# Mutating an antibody Fv against UPF0122 protein E7166_01410

The target was UPF0122 protein E7166_01410 from the Terrabacteria group, possibly a single domain of it.

Target sequence: MDSNTKLILLYDYYGELLTDKQKIYFEDYYFNNLTLSEISENNSVSRSAVQKQLKDIEDKLTNYEQKLQIIKRNKQIEKLLNKIDDSKLKNEISKLL

Starting Fv, numbered sequentially along each chain: VH: QVQLVQSGAEVKKPGSSVKVSCKASGGRTSGNAFSWVRQAPGQGLEWMGWIIFYNSKTNYAQKFQGRVIITADESSNTAYMELNSLKSEDTAVYYCAKGKRRRDSSSGYLIIERLTIWGQGTMVTVSS VL: DIVLTQTPLSLPVSLGDQASISCRSSQSLLNSDGNNYLHWYLQKPGQSPKLLIYKASNRASGVPDRFSGSGSGTDFTLKISRVEAEDLGVYFCSQTIPGQPITFGAGTKLELK

Computed backbone of the complex, before any changes:
């Protein structure tokens, strides 16, 4: 899994913990293919300010997983689910992840 | 900027299936959301569903639930739409389109705000 | 599902005319974030749809300023101040309110008299 995809995964788990502005910066860059220059123009800030915000967001998301480990735990649970033959129970547990 | 190129026209018999491809190029696709929209001849636009590329999470319009399967292959940057149990009323141009992805802060729901980039369309004709 | 009703379904014009197309929604499209999740597309003959207006009133990149969108809640309008030949085609409204399936209006065909 490349670094951009890892950050997208972290955002899908932890993005609600970011400020509204940080959510918009992340989504513009990682979801919607805006360049740093486009984001800087849209927000009337320097390109370097956008880059610093994206770095801060990336560090926050990484730190949330480092402390909470929800993604790591869910991946471990998914491995165990692959060993379960009862498809109804498997589906019910998967909904909690 | 991302560009979307779809597979060629297809002629199918009733009861069969069709699988249309949509290859994305010119940018990262991993976090992108792609919709499939169809248009019967002389008719309006009908949304079929969307997919998030990196995790293959989908959402289908109720009308197509059980007949449509939308998939993505990240290694080839290609999304697919398969429509089963074809009927003559499924004759249409099928479009893939990239949506602007947001997360609604109040509800947590995924928002695909608008369809910014469209493929060229794929004509699927269903006739006996 | 949210139903979008466009009027008129056919709009004959002369070049240079002002044109106005209505889109009425069965439910409010005003989200708690203050945005109206209503968009307008133009489909020229033989082409894919292209985005014109997003979130009721914002012109997409490259769209001439003779196009304007207005409205809020359930009632929305697309206006063309002076119709040019390149504006002919079918106009669709579409909604993307969070938590709802995407839907489209039936379209309004802008055509020469």
């Amino acid at each position: 899994m490349d670094s951009n995809t890892k950050l997208i995964l972290l955002y899908d788990y932890y993005g609600e913990l970011l400020t509204d502005k940080q959510k918009i910066y992340f989504e513009d860059y990682y979801f919607n293919n805006l360049t740093l220059s486009e984001i800087s123009e849209n927000n009337s800030v320097s390109r370097s300010a956008v880059q610093k915000q994206l770095k801060d967001i990336e560090d926050k998301l990484t730190n949330y997983e480092q402390k909470l480990q929800i993604i790591k735990r869910n991946k471990q649970i998914e491995k165990l689910l692959n060993k379960i033959d009862d498809s109804k129970l498997k589906n019910e547990i998967s909904k909690l992840l | 900027q991302v560009q979307l190129v779809q597979s060629g026209a297809e002629v199918k018999k009733p009861g069969s299936s069709v699988k249309v491809s949509c290859k994305a190029s010119g940018g990262r696709t991993s976090g992108n959301a792609f919709s499939w929209v169809r248009q019967a001849p002389g008719q309006g636009l009908e949304w079929m569903g969307w997919i998030i590329f990196y995790n293959s999470k989908t959402n289908y319009a109720q009308k197509f639930q059980g007949r449509v399967i939308i998939t993505a292959d990240e290694s080839s940057n290609t999304a697919y739409m398969e429509l089963n149990s074809l009927k003559s009323e499924d004759t249409a141009v099928y479009y893939c389109a990239k949506g602007k992805r947001r997360r609604d802060s109040s509800s947590g729901y995924l928002i695909i705000e608008r369809l910014t980039i469209w493929g060229q369309g794929t004509m699927v004709t269903v006739s006996s | 599902d949210i139903v979008l009703t466009q009027t008129p379904l056919s709009l004959p014009v002369s070049l240079g005319d002002q044109a106005s197309i209505s889109c009425r929604s069965s439910q409010s499209l005003l989200n708690s974030d203050g945005n109206n999740y209503l968009h307008w597309y133009l489909q020229k003959p033989g082409q894919s749809p292209k985005l014109l207006i997003y979130k009721a009133s914002n012109r997409a990149s490259g769209v001439p300023d003779r196009f304007s969108g207005s409205g809020s809640g359930t009632d929305f309008t697309l206006k063309i101040s002076r119709v040019e030949a390149e504006d002919l085609g079918v106009y669709f409204c579409s909604q993307t309110i969070p938590g709802q399936p995407i839907t489209f209006g039936a379209g309004t065909k802008l055509e020469l008299k």

Nothing was measured: all structures and effects on binding described here were computed.

## Trial 1

VH Lys98Asp and Ser105Glu altered CDR-H3, where Lys98 had grazed target Asn32 and Asn33, and Ser105 target Glu16, Asp20 and Lys23. The pair was predicted to be strongly deleterious. No reliable binding mode emerged, possibly because the added negative charge was repelled by this acidic surface.

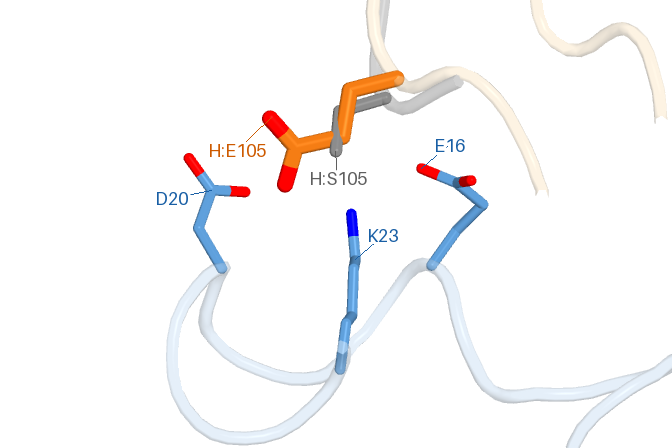
VH Ser105Glu, overlaid on the parent complex near target Glu16, Asp20 and Lys23, with the old side chain gray, the new orange and target residues blue. Each close-up shows one of several predicted models, with close polar atoms joined by dashes; the text counts only contacts that most of the models share.

## Trial 2

VH Asn32Ser changed a CDR-H1 residue hydrogen-bonded to target Asn33 and the Phe31 backbone, while VH Lys100Tyr changed a CDR-H3 residue resting against target Asn32. The modelled interface improved, and both entered the parent sequence.

VH Ser32 kept only the backbone bond. VH Tyr100 still lay against target Asn32 and added a hydrogen bond to Asp28. A ring may suit the flat asparagine amide, although new contacts from VH Val2, Glu74 and Lys98 could also have helped.

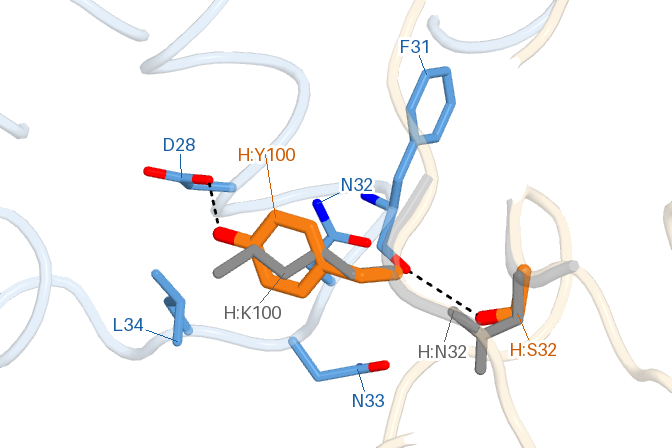
VH Lys100Tyr and Asn32Ser beside target Asp28, Phe31, Asn32 and Asn33.

## Trial 3

VH Tyr100Phe removed the hydroxyl that reached target Asp28. VH Arg101Leu replaced a residue that paired with target Asp12, leaned on Phe31 and bonded through its backbone to Asn32. The variant came out ahead in the prediction and became the parent sequence.

Both interactions with the aspartates disappeared, but the Phe31 and Asn32 contacts survived, and VH Leu110 also settled against target Phe31. Better nonpolar burial of that ring may have outweighed the polar losses.

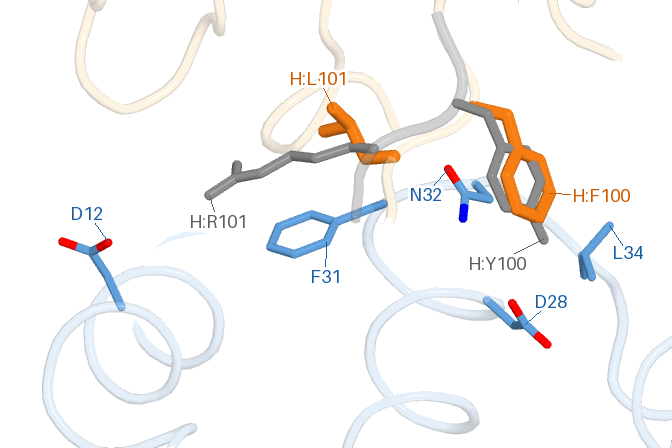
VH Arg101Leu and Tyr100Phe with target Asp12, Asp28, Phe31 and Asn32.

## Trial 4

VH Thr29Val changed a CDR-H1 residue with no stable partner, and VH Gly99Pro a CDR-H3 residue just brushing target Asn32. The calculation disfavored the pair, and the parent sequence stayed.

Neither new residue made more than a glancing contact, while VH Lys98 lost its hydrogen bonds to target Asn33 and the Phe31 backbone. A small rearrangement of the loops may have been responsible.

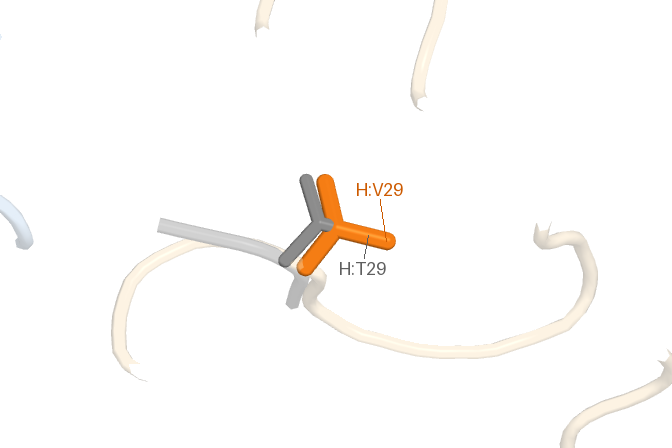
VH Thr29Val, with no target residue near enough to draw.

## Trial 5

VH Ile52Arg in CDR-H2 accompanied VH Gly99Pro, Phe100His and Tyr109Lys in CDR-H3. Ile52 and Tyr109 had no lasting contacts, Gly99 skimmed target Asn32, and Phe100 lay against it. The combination was predicted to be beneficial and became the parent sequence.

VH Arg52 formed a salt bridge with target Asp12, and VH His100 both packed against and hydrogen-bonded to target Asn32. These were plausible sources of the gain, though neither was tested alone. VH Pro99 and Lys109 added no contacts. The proline had now appeared in both a loss and a gain, leaving its effect unresolved.

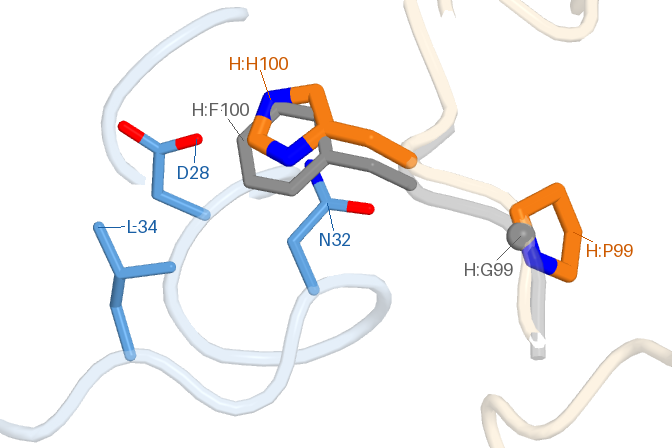
VH Phe100His and Gly99Pro near target Asp28, Asn32 and Leu34.

## Trial 6

VH Leu101Ser replaced a side chain covering target Phe31. VH Arg103Tyr replaced one that paired with target Glu16 and hydrogen-bonded to the Tyr11 backbone. By the model, this variant was less likely to bind, and it was dropped.

VH Tyr103 spread over target Tyr11, Asp12 and Phe31 and bonded to Asp12, while VH Ser101 kept only its backbone bond to target Asn32. The new packing apparently did not repay the lost leucine contact and salt bridge.

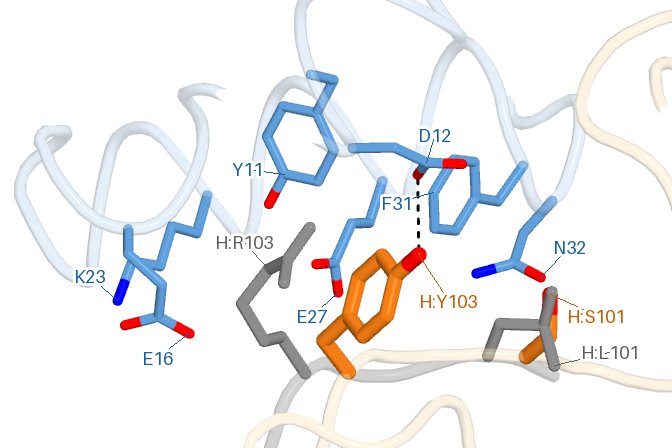
VH Arg103Tyr and Leu101Ser among target Tyr11, Asp12, Glu16 and Phe31.

## Trial 7

VH Gly31Val enlarged a CDR-H1 residue that grazed target Ile8, Tyr30 and Phe31. VH Arg102His replaced an arginine that lay along target Ile24 and formed salt bridges with Glu27 and Asp28. The modelled interface deteriorated sharply, so the parent sequence was retained.

VH Val31 found no steady partner, VH His102 managed only a hydrogen bond to target Glu27, and VH Arg52 lost target Asp12. Shorter and mostly uncharged, histidine was probably a poor match for the neighboring carboxylates.

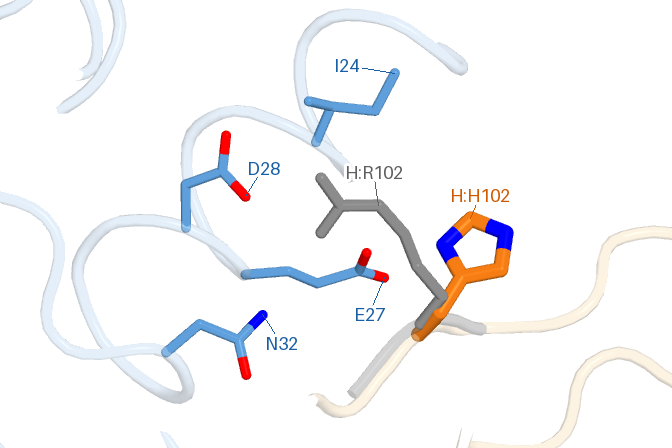
VH Arg102His facing target Ile24, Glu27 and Asp28.

## Trial 8

VH Arg28Asn shortened a CDR-H1 residue that packed against and hydrogen-bonded to target Tyr29. VH Arg103Pro changed the partner of target Glu16, whose backbone also bonded to Glu27. The variant fell far behind in the prediction and was discarded.

The model found no dependable placement. Proline lacks a backbone NH and may have disrupted the Glu27 bond, while asparagine may have been too short for Tyr29.

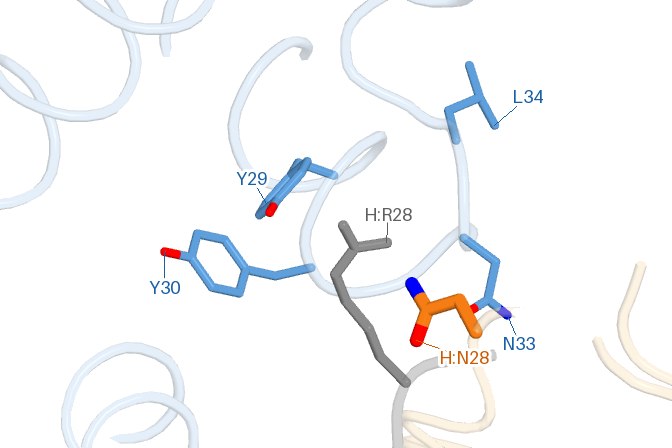
VH Arg28Asn, overlaid on the parent complex beside target Tyr29, Tyr30 and Asn33.

## Trial 9

VH His100Ser removed the ring against target Asn32, and VH Arg102His again replaced the partner of target Glu27 and Asp28. The calculation strongly disfavored them, leaving the parent sequence unchanged.

VH Ser100 and His102 held only hydrogen bonds, to target Asn32 and Glu27 respectively. The Fv shifted, and VH Arg52 lost its salt bridge. A second large loss with His102 pointed toward the arginine's importance, without isolating it.

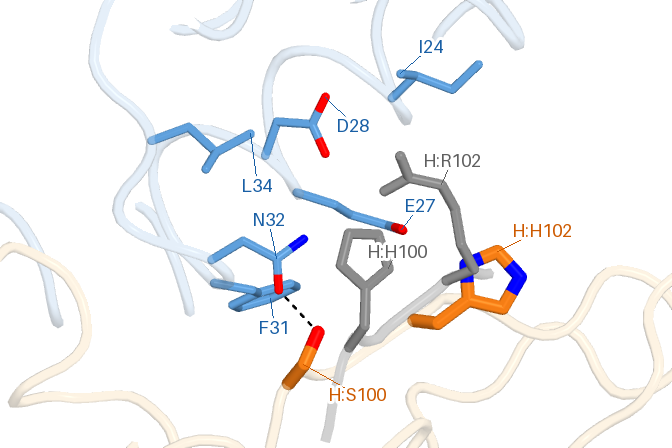
VH Arg102His and His100Ser with target Glu27, Asp28 and Asn32.

## Trial 10

VH Ser30Asn changed a CDR-H1 residue resting on target Asn4, and VH Leu110Phe a CDR-H3 residue resting on target Phe31. Predicted to be deleterious, the pair was not kept.

VH Phe110 reached target Tyr11 and Asp12 as well as Phe31, but VH Asn30 merely brushed target Ile8, and VH Tyr54 lost target Thr5. A looser hold on the target's N-terminal helix may have outweighed the broader packing.

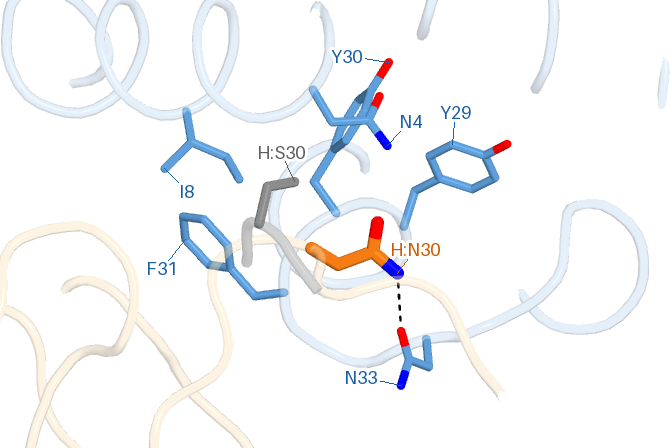
VH Ser30Asn, with the old binder overlaid on the new complex, near target Asn4 and Ile8.

## Trial 11

VH Gly31Tyr enlarged the glycine near target Ile8, Tyr30 and Phe31. VH Tyr54Trp changed a CDR-H2 ring that covered target Thr5, Ile8, Leu9 and Asp12 and hydrogen-bonded to Asp12. The variant came out behind in the prediction and was set aside.

VH Trp54 kept the hydrogen bond and traded target Thr5 for Phe31, while VH Tyr31 made no lasting contact. As with Val31, the VH Arg52 salt bridge vanished, suggesting that bulk at position 31 might disturb the fit.

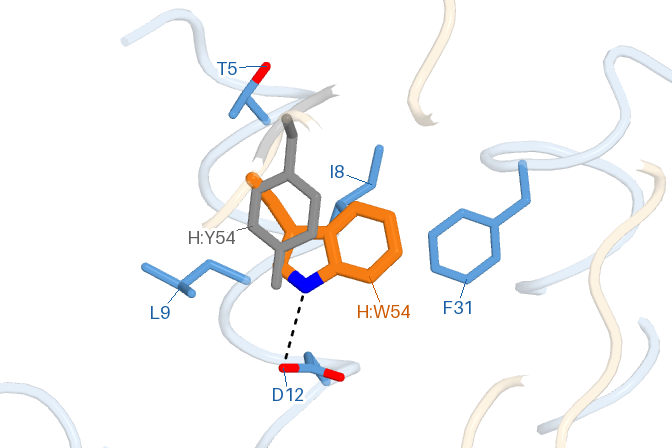
VH Tyr54Trp against target Thr5, Ile8, Leu9, Asp12 and Phe31.

## Trial 12

VH Arg52Ile reverted the partner of target Asp12, and VH Leu101Gly removed a side chain covering target Phe31. By the model, binding became much less likely, and the parent sequence stood.

The Fv moved, VH Ile52 made no stable contact, and VH Gly101 retained only its backbone bond to target Asn32. Earlier parents had tolerated Ile52 with arginine or leucine at 101, so giving up both side-chain interactions was probably what cost so much.

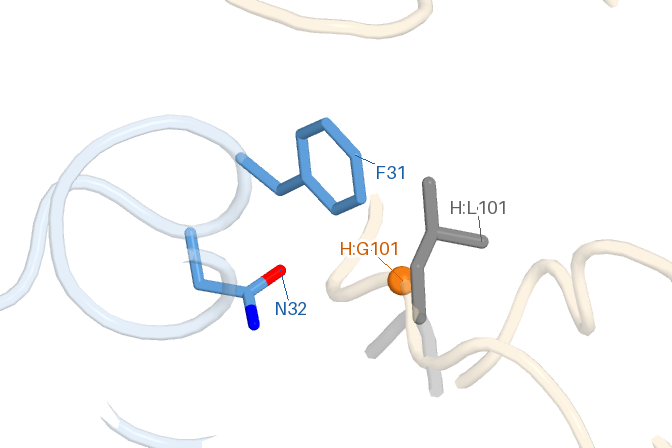
VH Leu101Gly beside target Phe31 and Asn32.

## Trial 13

VH Arg103Phe replaced the salt-bridge partner of target Glu16, and VH Gly108His enlarged a CDR-H3 residue barely reaching that glutamate. The pair was predicted to be roughly neutral and was not adopted.

VH Phe103 packed against target Glu16 and preserved the backbone bond to Glu27. VH His108 also packed against Glu16 and hydrogen-bonded to it, perhaps compensating for the missing salt bridge.

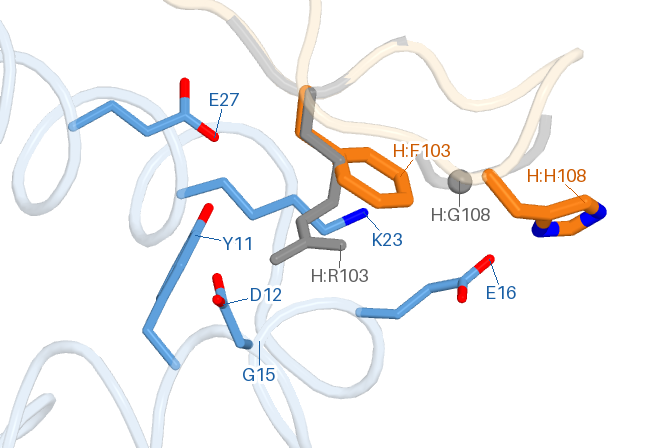
VH Arg103Phe and Gly108His around target Glu16 and Glu27.

## Trial 14

VH Tyr54Asn removed the ring on the target's N-terminal helix, and VH Arg102Asn the charge facing target Glu27 and Asp28. The modelled interface deteriorated greatly, and neither mutation was retained.

The Fv bound in a different arrangement, with VH Asn54 skimming target Glu27 and Phe31 and VH Asn102 bonding to target Asn42. The original side chains had probably helped fix its orientation.

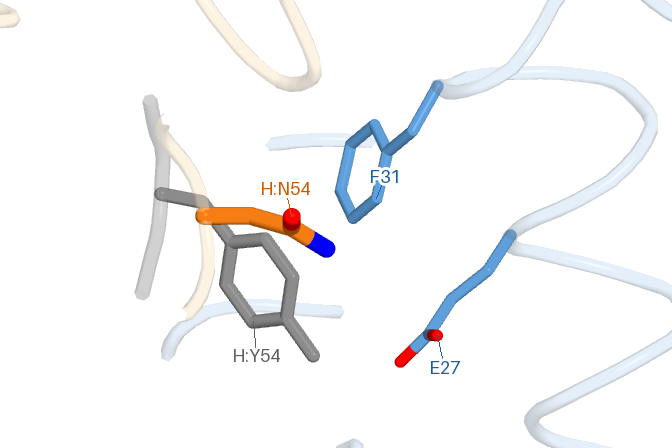
VH Tyr54Asn, with the old binder overlaid on the new complex, near target Glu27 and Phe31.

## Trial 15

VH Arg103Asp reversed the charge facing target Glu16, while VH Leu110Thr put a smaller, polar residue where leucine had met target Phe31. The calculation heavily disfavored the variant, and the parent sequence remained.

No credible complex was obtained. Repulsion from the nearby target carboxylates was a likely cause, perhaps compounded by poorer burial of Phe31.

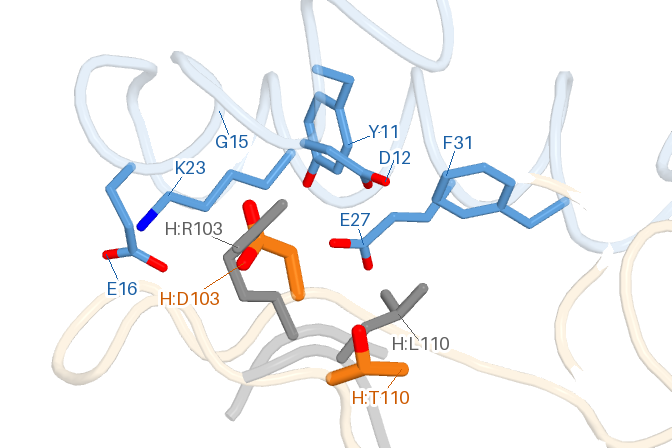
VH Arg103Asp and Leu110Thr, overlaid on the parent complex near target Asp12, Glu16, Glu27 and Phe31.

## The final design and the target's preferences

The best design came from trial 5 and was far ahead of the start in the prediction, with a confidently modelled interface. It carried VH Asn32Ser, Ile52Arg, Gly99Pro, Lys100His, Arg101Leu and Tyr109Lys.

Final sequence: VH: QVQLVQSGAEVKKPGSSVKVSCKASGGRTSGSAFSWVRQAPGQGLEWMGWIRFYNSKTNYAQKFQGRVIITADESSNTAYMELNSLKSEDTAVYYCAKPHLRRDSSSGKLIIERLTIWGQGTMVTVSS VL: DIVLTQTPLSLPVSLGDQASISCRSSQSLLNSDGNNYLHWYLQKPGQSPKLLIYKASNRASGVPDRFSGSGSGTDFTLKISRVEAEDLGVYFCSQTIPGQPITFGAGTKLELK

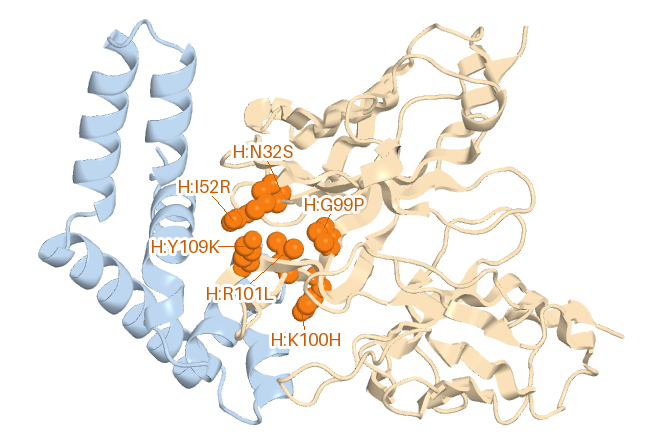
The final complex, with the target pale blue, the binder pale orange and side chains that differ from the start as orange spheres.

VH carried the interface, and because mutations always came in groups, individual roles remained inferences. The predictions favored arginine at VH 102, opposite target Glu27 and Asp28, and at VH 52, opposite Asp12. Target Glu16 was served about equally by VH Arg103 or by Phe103 with His108, both preserving the backbone bond to Glu27.

Alongside these charges, the predictions favored VH Tyr54 on the helix from target Thr5 to Asp12, leucines at VH 101 and 110 against Phe31, and a ring at VH 100 against Asn32. VH Arg28 held target Tyr29, with small residues at VH 30 and 31 nearby. The calculation disfavored variants that brought acidic residues into CDR-H3, put proline at VH 103, added bulk at VH 30 or 31, or shrank the side chains at VH 54 and 100 to 102.